A phenylalanine on one of the target's helices offered a broad, nonpolar ring for a binder to lean against. Around it lay further helices, a loop and the edge of a strand. The target was a SWIM-type domain-containing protein from an Acidobacteriota bacterium, possibly a single domain of it, and the binder was a nanobody of 121 residues.

Target sequence: MFKLVLSNPEKQLKNGFEKCRQMHPKVSINGAIGNYHVIGNENKYNVKLFRDERGQKIAECCCKANENGMFCYHIAAAVLAHTGIMRQRQAA

Starting nanobody: QVQLQESGGGLVQAGGSLRLSCAASGTTVRTKNMGWYRQAPGKEREFVAAITSHNVEVYADSVKGRFTISRDNAKNTVYLQMNSLKPEDTAVYYCAVDEEGRVDYWDFQYWGQGTQVTVSS

The two are predicted to dock like this:
């Protein structure tokens, strides 16, 4: 599993966000905030979003693209879910 | 001005189904982030489901596999199909819209008045 640093998610995940429009992925929390199930067409993927000890935003996915150090639409979908959930917790 | 009106709540036996509707005016559901939240007596409001402007469906762990969010752009309405209902799903359900519609996050500014869902054992 390859840890990807999200230094500029809007730019890094631009193609992933657009691919979500085609793939219509479903995202759910997997036990705790930061752990997500992402369901695309037929496969399920686990995505983790967390900060490392230096405070960097890290993304991991169990898909083949992540094994090659690439950003996938599964990470993009999880980021959309995560930031929305985190903002609502802050506002409350 | 943006207004959201929920409907479809009611009393249902455990294991039953309900479909909630959220009719929107003053905004377009197709281009926005839309969400459903719920609040049970004595508890904080909690996230249930959302559908983003990029058609990503997002579900809380407690409802995944049982609830489905969707939208009907022609009717400018968002739905929450609730199947296999449990007493723990008893709450007031609120619809919300994020008018900003930013790609990498959502933050709801407008909320409906809520519709009561009561699930009896």
């Amino acid at each position: 599993m390859f840890k990807l640093v999200l230094s500029n998610p809007e730019k890094q995940l631009k193609n992933g966000f657009e691919k979500c429009r085609q793939m219509h992925p479903k995202v759910s929390i997997n036990g705790a905030i930061g752990n997500y199930h992402v369901i695309g067409n037929e496969n399920k993927y686990n995505v983790k979003l967390f900060r490392d000890e230096r405070g960097q935003k890290i993304a991991e996915c169990c898909c083949k693209a992540n094994e090659n150090g690439m950003f996938c639409y599964h990470i993009a979908a999880a980021v959309l879910a995560h930031t929305g959930i985190m903002r609502q917790r802050q506002a409350a | 001005q943006v207004q959201l009106q929920e409907s479809g709540g009611g009393l249902v036996q455990a294991g039953g189904s309900l479909r909630l509707s959220c009719a929107a005016s003053g905004t377009t559901v197709r281009t926005k982030n839309m969400g459903w939240y719920r609040q049970a007596p004595g508890k904080e409001r909690e996230f249930v489901a959302a559908i983003t402007s990029h058609n990503v469906e997002v579900y809380a762990d407690s409802v995944k596999g049982r609830f489905t969010i969707s939208r009907d752009n022609a009717k400018n309405t968002v739905y929450l199909q609730m199947n296999s209902l449990k007493p723990e799903d008893t709450a007031v359900y609120y619809c919300a819209v994020d008018e900003e519609g930013r790609v990498d996050y959502w933050d709801f500014q407008y909320w409906g008045q809520g519709t009561q869902v009561t699930v009896s054992s």

The structures and effects on binding described here were computed, so they are presumably sensible estimates, but none was measured. Residues are numbered sequentially along each chain, without an antibody numbering scheme. Every mutation was made in the nanobody, on the best design so far, and compared with that design.

## Round 1: Val58

The first mutation changed valine 58 to phenylalanine in CDR2, where the valine rested against the target's Ala81. The design ranked worse, and no reliable binding arrangement was predicted. The ring may have been too large for the space.

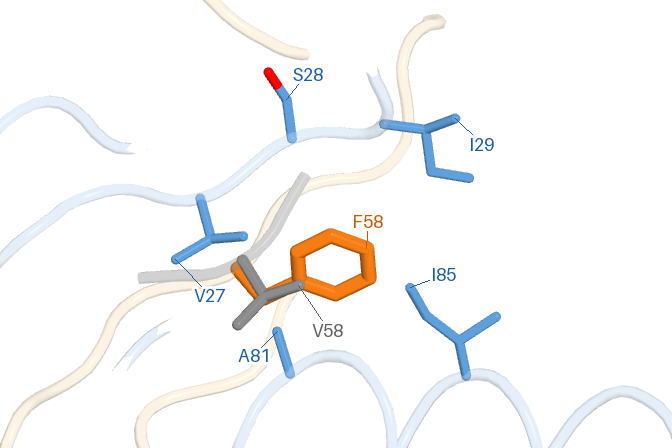
Valine 58 to phenylalanine near the target's Val27, Ala81 and Ile85, with the old side chain gray, the new one orange and target residues blue. Throughout, dashed lines are the polar contacts of just the one model drawn; the discussion ignores those that don't recur across predictions.

## Round 2: Phe108

In CDR3, a mutation took phenylalanine 108 to glycine, removing a ring that only grazed the target's Gln88. The predicted effect was negative, and the nanobody could not be placed with confidence. So faint a contact does not explain this; perhaps the ring supported the loop's shape.

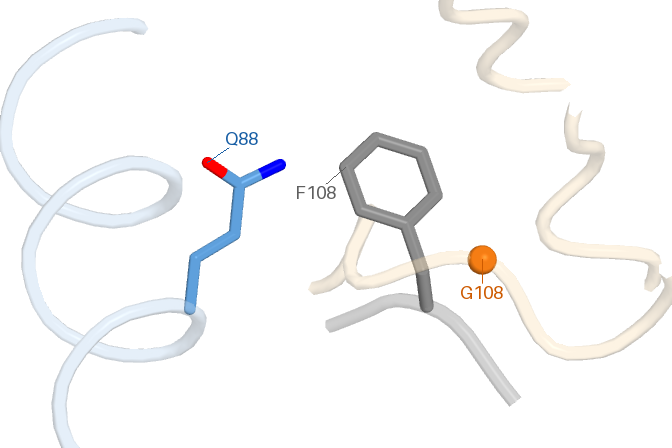
Phenylalanine 108 to glycine beside the target's Gln88.

## Round 3: Tyr59

Changing tyrosine 59 to phenylalanine removed a hydroxyl from a CDR2 residue whose backbone was hydrogen-bonded to that of the target's Val27. The ranking hardly moved, and tyrosine stayed. Phenylalanine kept the backbone pairing and touched the target's Lys26, suggesting that the hydroxyl was dispensable.

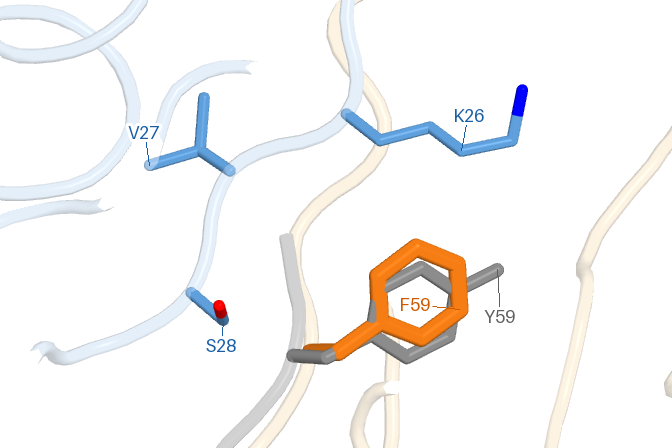
Tyrosine 59 to phenylalanine with the target's Lys26, Val27 and Ser28.

## Round 4: Glu57

Next came glutamate 57 to proline. This CDR2 glutamate lay against the target's Lys26 and formed main-chain hydrogen bonds with its Pro25 and Val27. The variant ranked worse and had no dependable predicted placement. Proline lacks an amide hydrogen and restricts the backbone, so it probably disrupted the pairing along the target's strand.

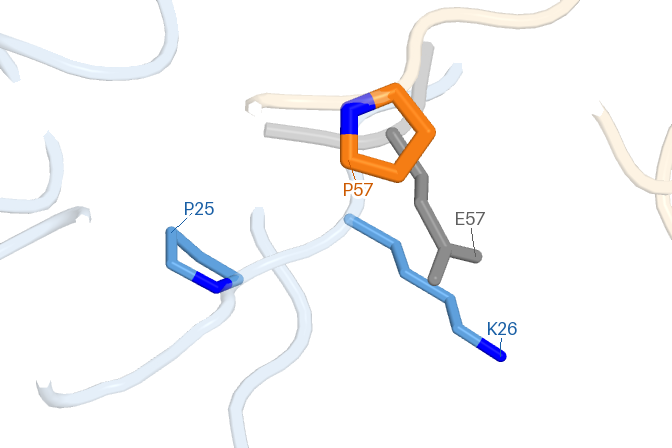
Glutamate 57 to proline beside the target's Pro25 and Lys26.

## Round 5: Asn55

The mutation of asparagine 55 to serine shortened a CDR2 side chain touching the target's His24. The predicted effect was neutral, and serine was not adopted. It still reached His24, so that contact apparently did not need the amide.

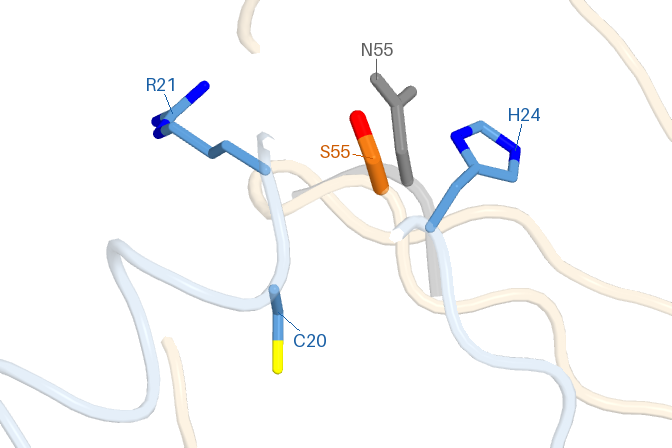
Asparagine 55 to serine near the target's Cys20, Arg21 and His24.

## Round 6: His54

Also in CDR2, histidine 54 to tyrosine replaced a ring lying against the target's Phe17 and Arg21. This design ranked better and became the best so far. Tyrosine kept both neighbors, reached the target's Leu80 and made a main-chain hydrogen bond with Arg21, whose backbone also bonded to the nanobody's Asn55. The larger ring probably covered this nonpolar patch more fully.

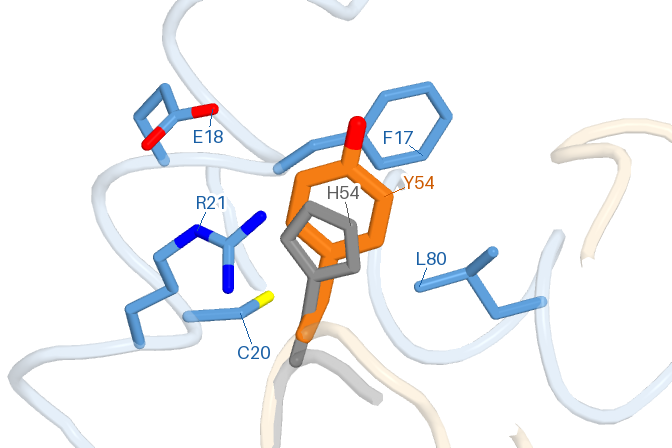
Histidine 54 to tyrosine among the target's Phe17, Arg21 and Leu80.

## Round 7: Asp104

The next mutation was aspartate 104 to tyrosine in CDR3. The aspartate now only brushed the target's Thr83, though in the starting design it had lain against Phe17 and the like-charged Glu10. The predicted effect was positive, and tyrosine was carried forward. It nestled against the target's Glu10, Phe17 and Thr83, and its backbone hydrogen-bonded to Thr83. Added nonpolar contact and relief of charge repulsion may both have helped.

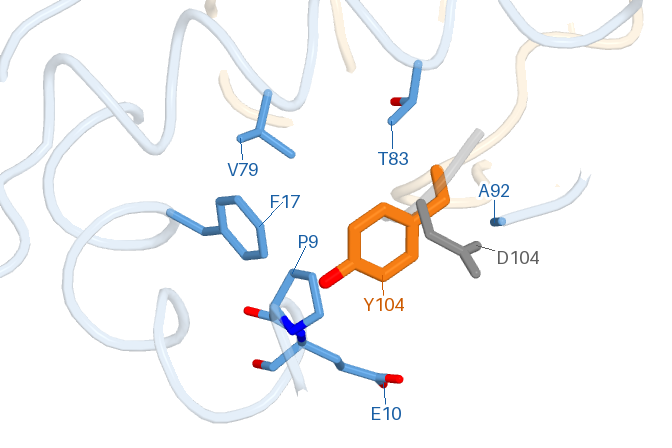
Aspartate 104 to tyrosine with the target's Glu10, Phe17, Val79 and Thr83.

## Round 8: Asn55

Mutating asparagine 55 to aspartate put a charge on a residue that now touched the target's His24 and hydrogen-bonded to its Arg21 backbone. The designs ranked about equally, so asparagine remained. Aspartate kept the His24 contact but lost the bond, which seemingly counted for little.

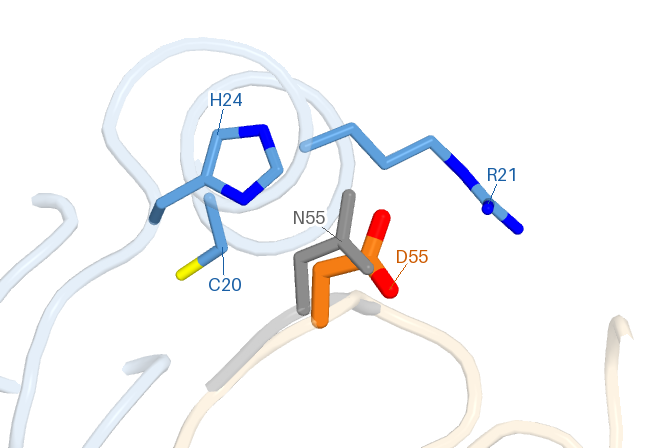
Asparagine 55 to aspartate near the target's Arg21 and His24.

## Round 9: Gly101

In CDR3, glycine 101 to leucine added a side chain at a position with no consistent target contact. The variant ranked better and was kept. Leucine made no lasting contact either, but the nanobody's Phe47 met the target's Ile85, Tyr59 paired with the backbone of the target's Ile29, and Asp61 bonded to that of its Gly31. The nanobody's Asn55 lost its bond to the target's Arg21. The benefit was presumably indirect, perhaps from a less flexible loop.

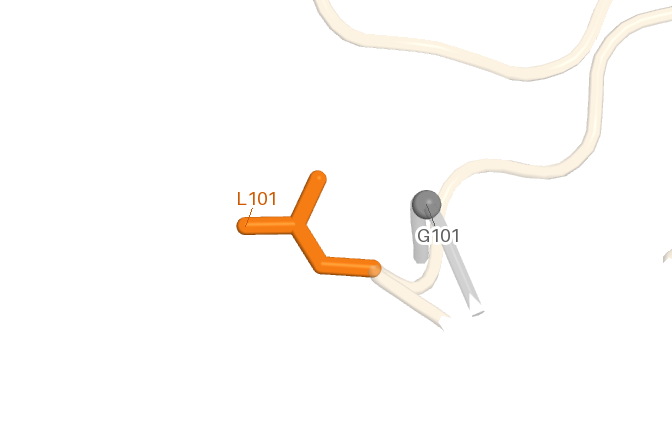
Glycine 101 to leucine, with no target residue close enough to be drawn.

## Round 10: Val58

Changing valine 58 to threonine swapped a methyl for a hydroxyl in the side chain resting on the target's Ala81. The predicted effect was strongly negative. Threonine touched the target's Ala81 and Ile85, but the nanobody lost its bonds to Ile29 and Gly31, and its Val56 left the target's Val27. Since the size hardly changed, a polar group in nonpolar surroundings was the likely cause.

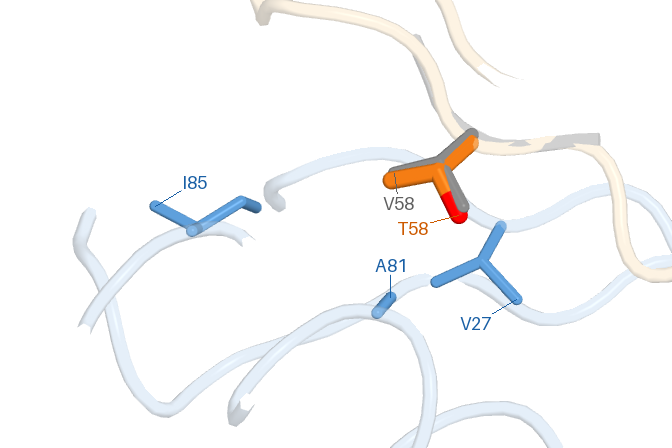
Threonine in place of valine 58 near the target's Val27, Ala81 and Ile85.

## Round 11: Asn55

The mutation of asparagine 55 to aspartate was repeated with Leu101 present. Here the asparagine touched the target's His24 and bonded to it through its own backbone. The ranking was essentially unchanged, and asparagine stayed. Aspartate retained the contact without the bond, again suggesting a tolerant position.

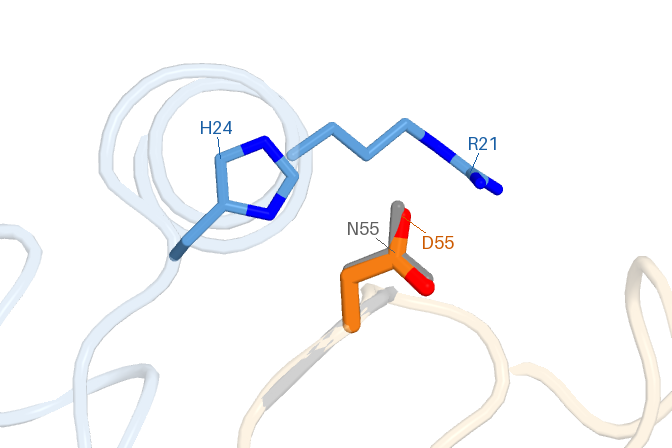
Asparagine 55 to aspartate beside the target's Arg21 and His24.

## Round 12: Tyr104

Reverting tyrosine 104 to aspartate removed a ring lying against the target's Glu10, Phe17, Val79 and Thr83. The design ranked far worse. The backbone bond to Thr83 survived, but the side-chain packing vanished and the carboxylate sat near Glu10. Repulsion and lost nonpolar contact probably acted together.

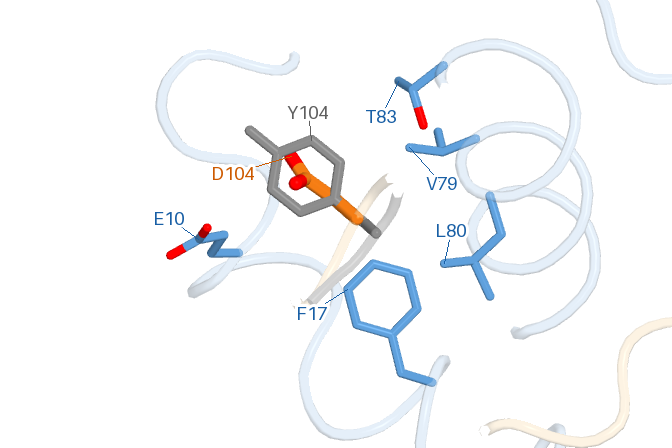
Tyrosine 104 to aspartate among the target's Glu10, Phe17, Val79 and Thr83.

## Round 13: Tyr59

The mutation of tyrosine 59 to threonine altered a residue now paired, backbone to backbone, with the target's Val27 and Ile29. The predicted effect was negative. Only the Val27 pairing persisted. Given that phenylalanine had been tolerated earlier, an aromatic ring may help hold this backbone in position.

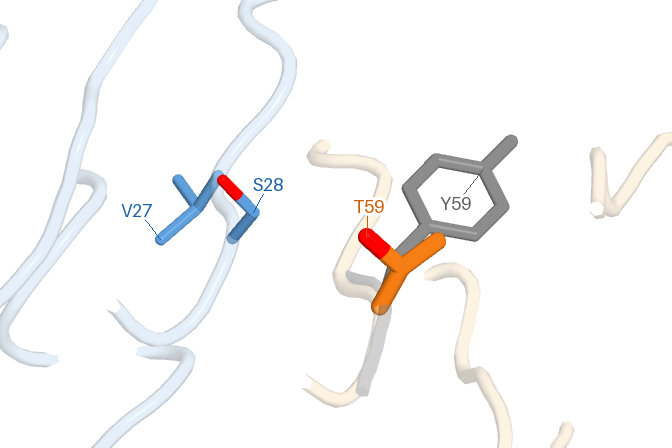
Tyrosine 59 to threonine beside the target's Val27 and Ser28.

## Round 14: Trp106

In CDR3, tryptophan 106 to phenylalanine replaced a ring that covered the target's Ala81, Gly84 and Ile85 and hydrogen-bonded to the Gly84 backbone. The variant ranked worse. Phenylalanine touched only Gly84, and the nanobody's bonds to the target's Ile29 and Gly31 also disappeared. Tryptophan's breadth and its hydrogen-bonding ring nitrogen may both have mattered.

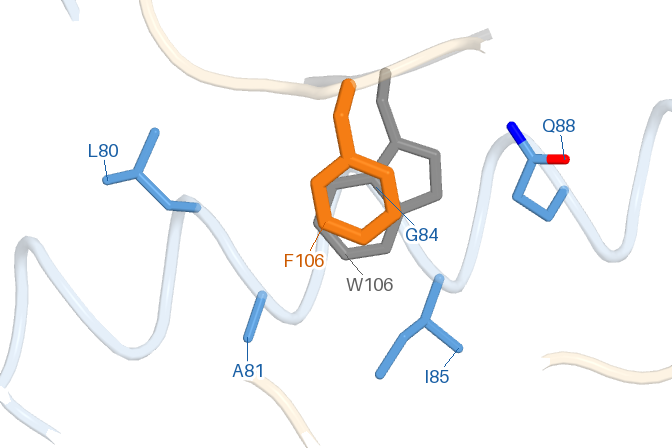
Tryptophan 106 to phenylalanine near the target's Ala81, Gly84 and Ile85.

## Round 15: Tyr104

Changing tyrosine 104 to isoleucine put a branched aliphatic group where the ring met the target's Glu10, Phe17, Val79 and Thr83. The predicted effect was negligible, and tyrosine was retained. Isoleucine lay against the target's Pro9, Glu10 and Phe17 and kept the backbone bond to Thr83. The position seemed to need uncharged, hydrophobic bulk, which did not have to be aromatic.

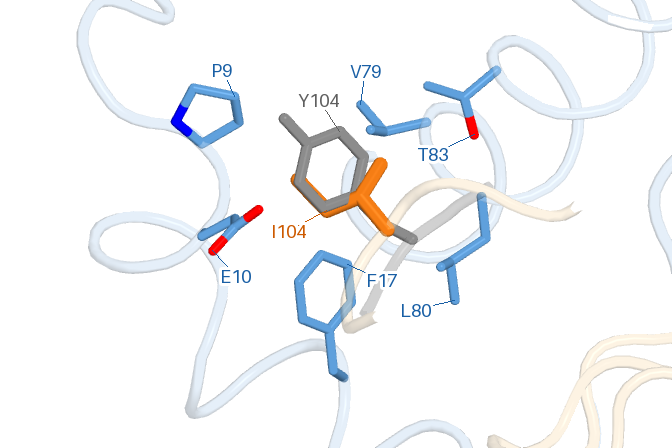
Tyrosine 104 to isoleucine with the target's Pro9, Glu10, Phe17 and Thr83.

## Round 16: Val58

With valine 58 to glutamate, a longer, charged side chain replaced the one against the target's Ala81. The design ranked much worse, and no trustworthy complex was predicted. Together with phenylalanine and threonine, this suggested a snug, nonpolar space that accepted neither extra bulk nor polarity.

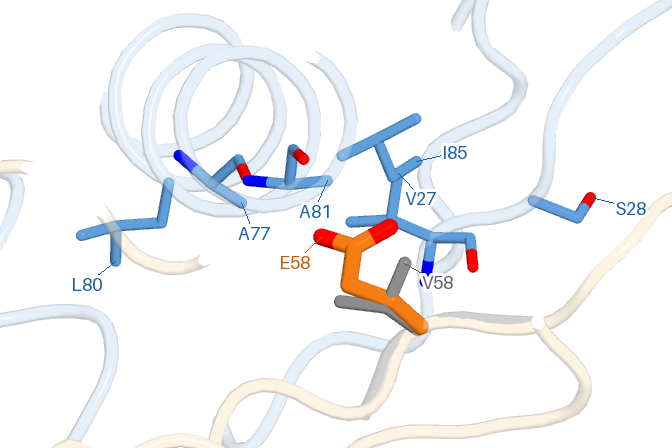
Valine 58 to glutamate, laid onto the earlier design's pose, near the target's Val27, Ala81 and Ile85.

## Round 17: Ser53

The mutation of serine 53 to arginine changed a CDR2 residue whose backbone hydrogen-bonded to the target's Arg21. It ranked level with the best design so far and was not kept. The bond persisted, although the new positive charge lay near Arg21. A contact made through the backbone probably left the side chain fairly free to vary.

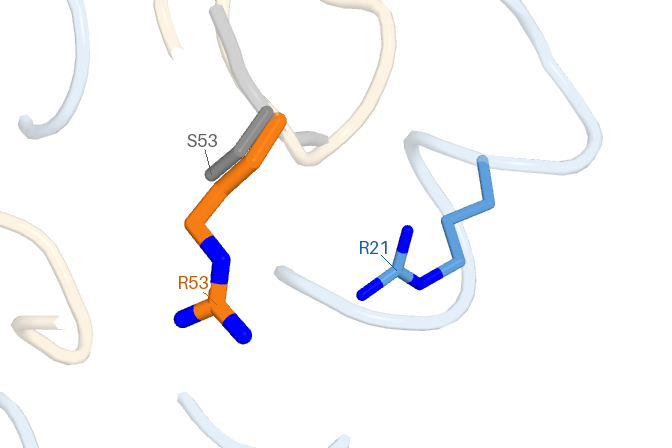
Serine 53 to arginine beside the target's Arg21.

## Round 18: Asp107

Changing aspartate 107 to glutamate lengthened a CDR3 side chain that scarcely reached the target's Arg87 and Gln88. The predicted effect was positive, and the mutation was kept. Glutamate formed a salt bridge with Arg87 and lay against both it and the target's Ala91. The extra methylene probably brought the same charge within reach of its partner.

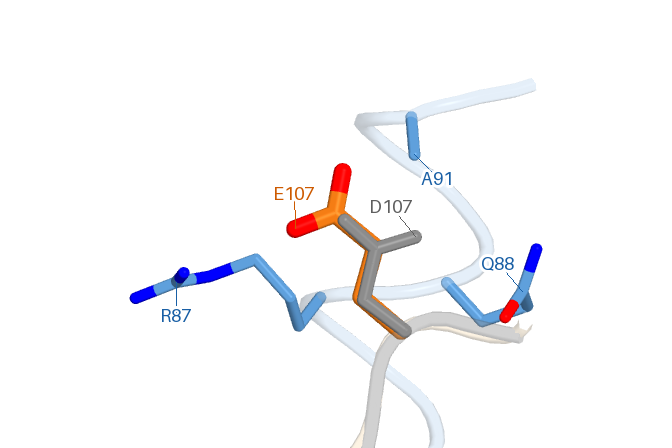
Aspartate 107 to glutamate with the target's Arg87, Gln88 and Ala91.

## What the predictions favored

The best design overall carried Tyr54, Leu101, Tyr104 and Glu107. It ranked far better than the starting nanobody, and its interface was predicted with confidence.

Final nanobody: QVQLQESGGGLVQAGGSLRLSCAASGTTVRTKNMGWYRQAPGKEREFVAAITSYNVEVYADSVKGRFTISRDNAKNTVYLQMNSLKPEDTAVYYCAVDEELRVYYWEFQYWGQGTQVTVSS

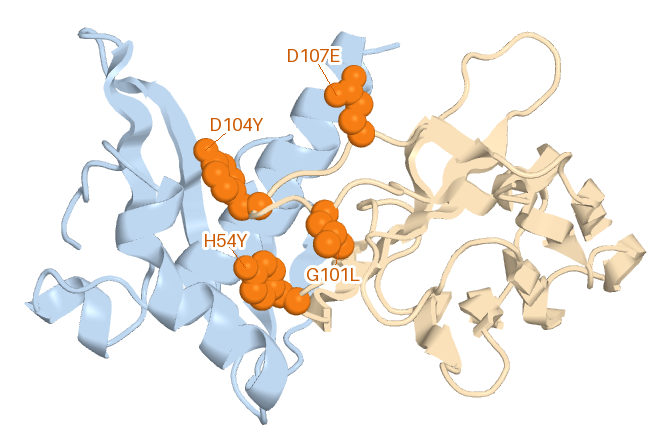
The final complex, with the target pale blue, the nanobody pale orange and the side chains that differ from the start as orange spheres.

The predictions favored covering the target's Phe17 with large, uncharged side chains: tyrosine at nanobody position 54, and tyrosine or isoleucine at 104. They also favored tryptophan at 106 over the target's Gly84 and Ile85, and an acid at 107 long enough to reach its Arg87. Along the target's strand, they favored main-chain pairing through nanobody positions 57 and 59, with an aromatic ring at 59 and the small, nonpolar Val58 against the target's Ala81. Leu101 and Phe108 were preferred to glycine, possibly because they supported CDR3, whereas positions 53 and 55 tolerated the changes tried.

The changes to avoid, by these predictions, were proline at nanobody position 57, bulk or polarity at 58, smaller side chains in place of the rings at 59, 106 and 108, and a negative charge at 104 beside the target's Glu10.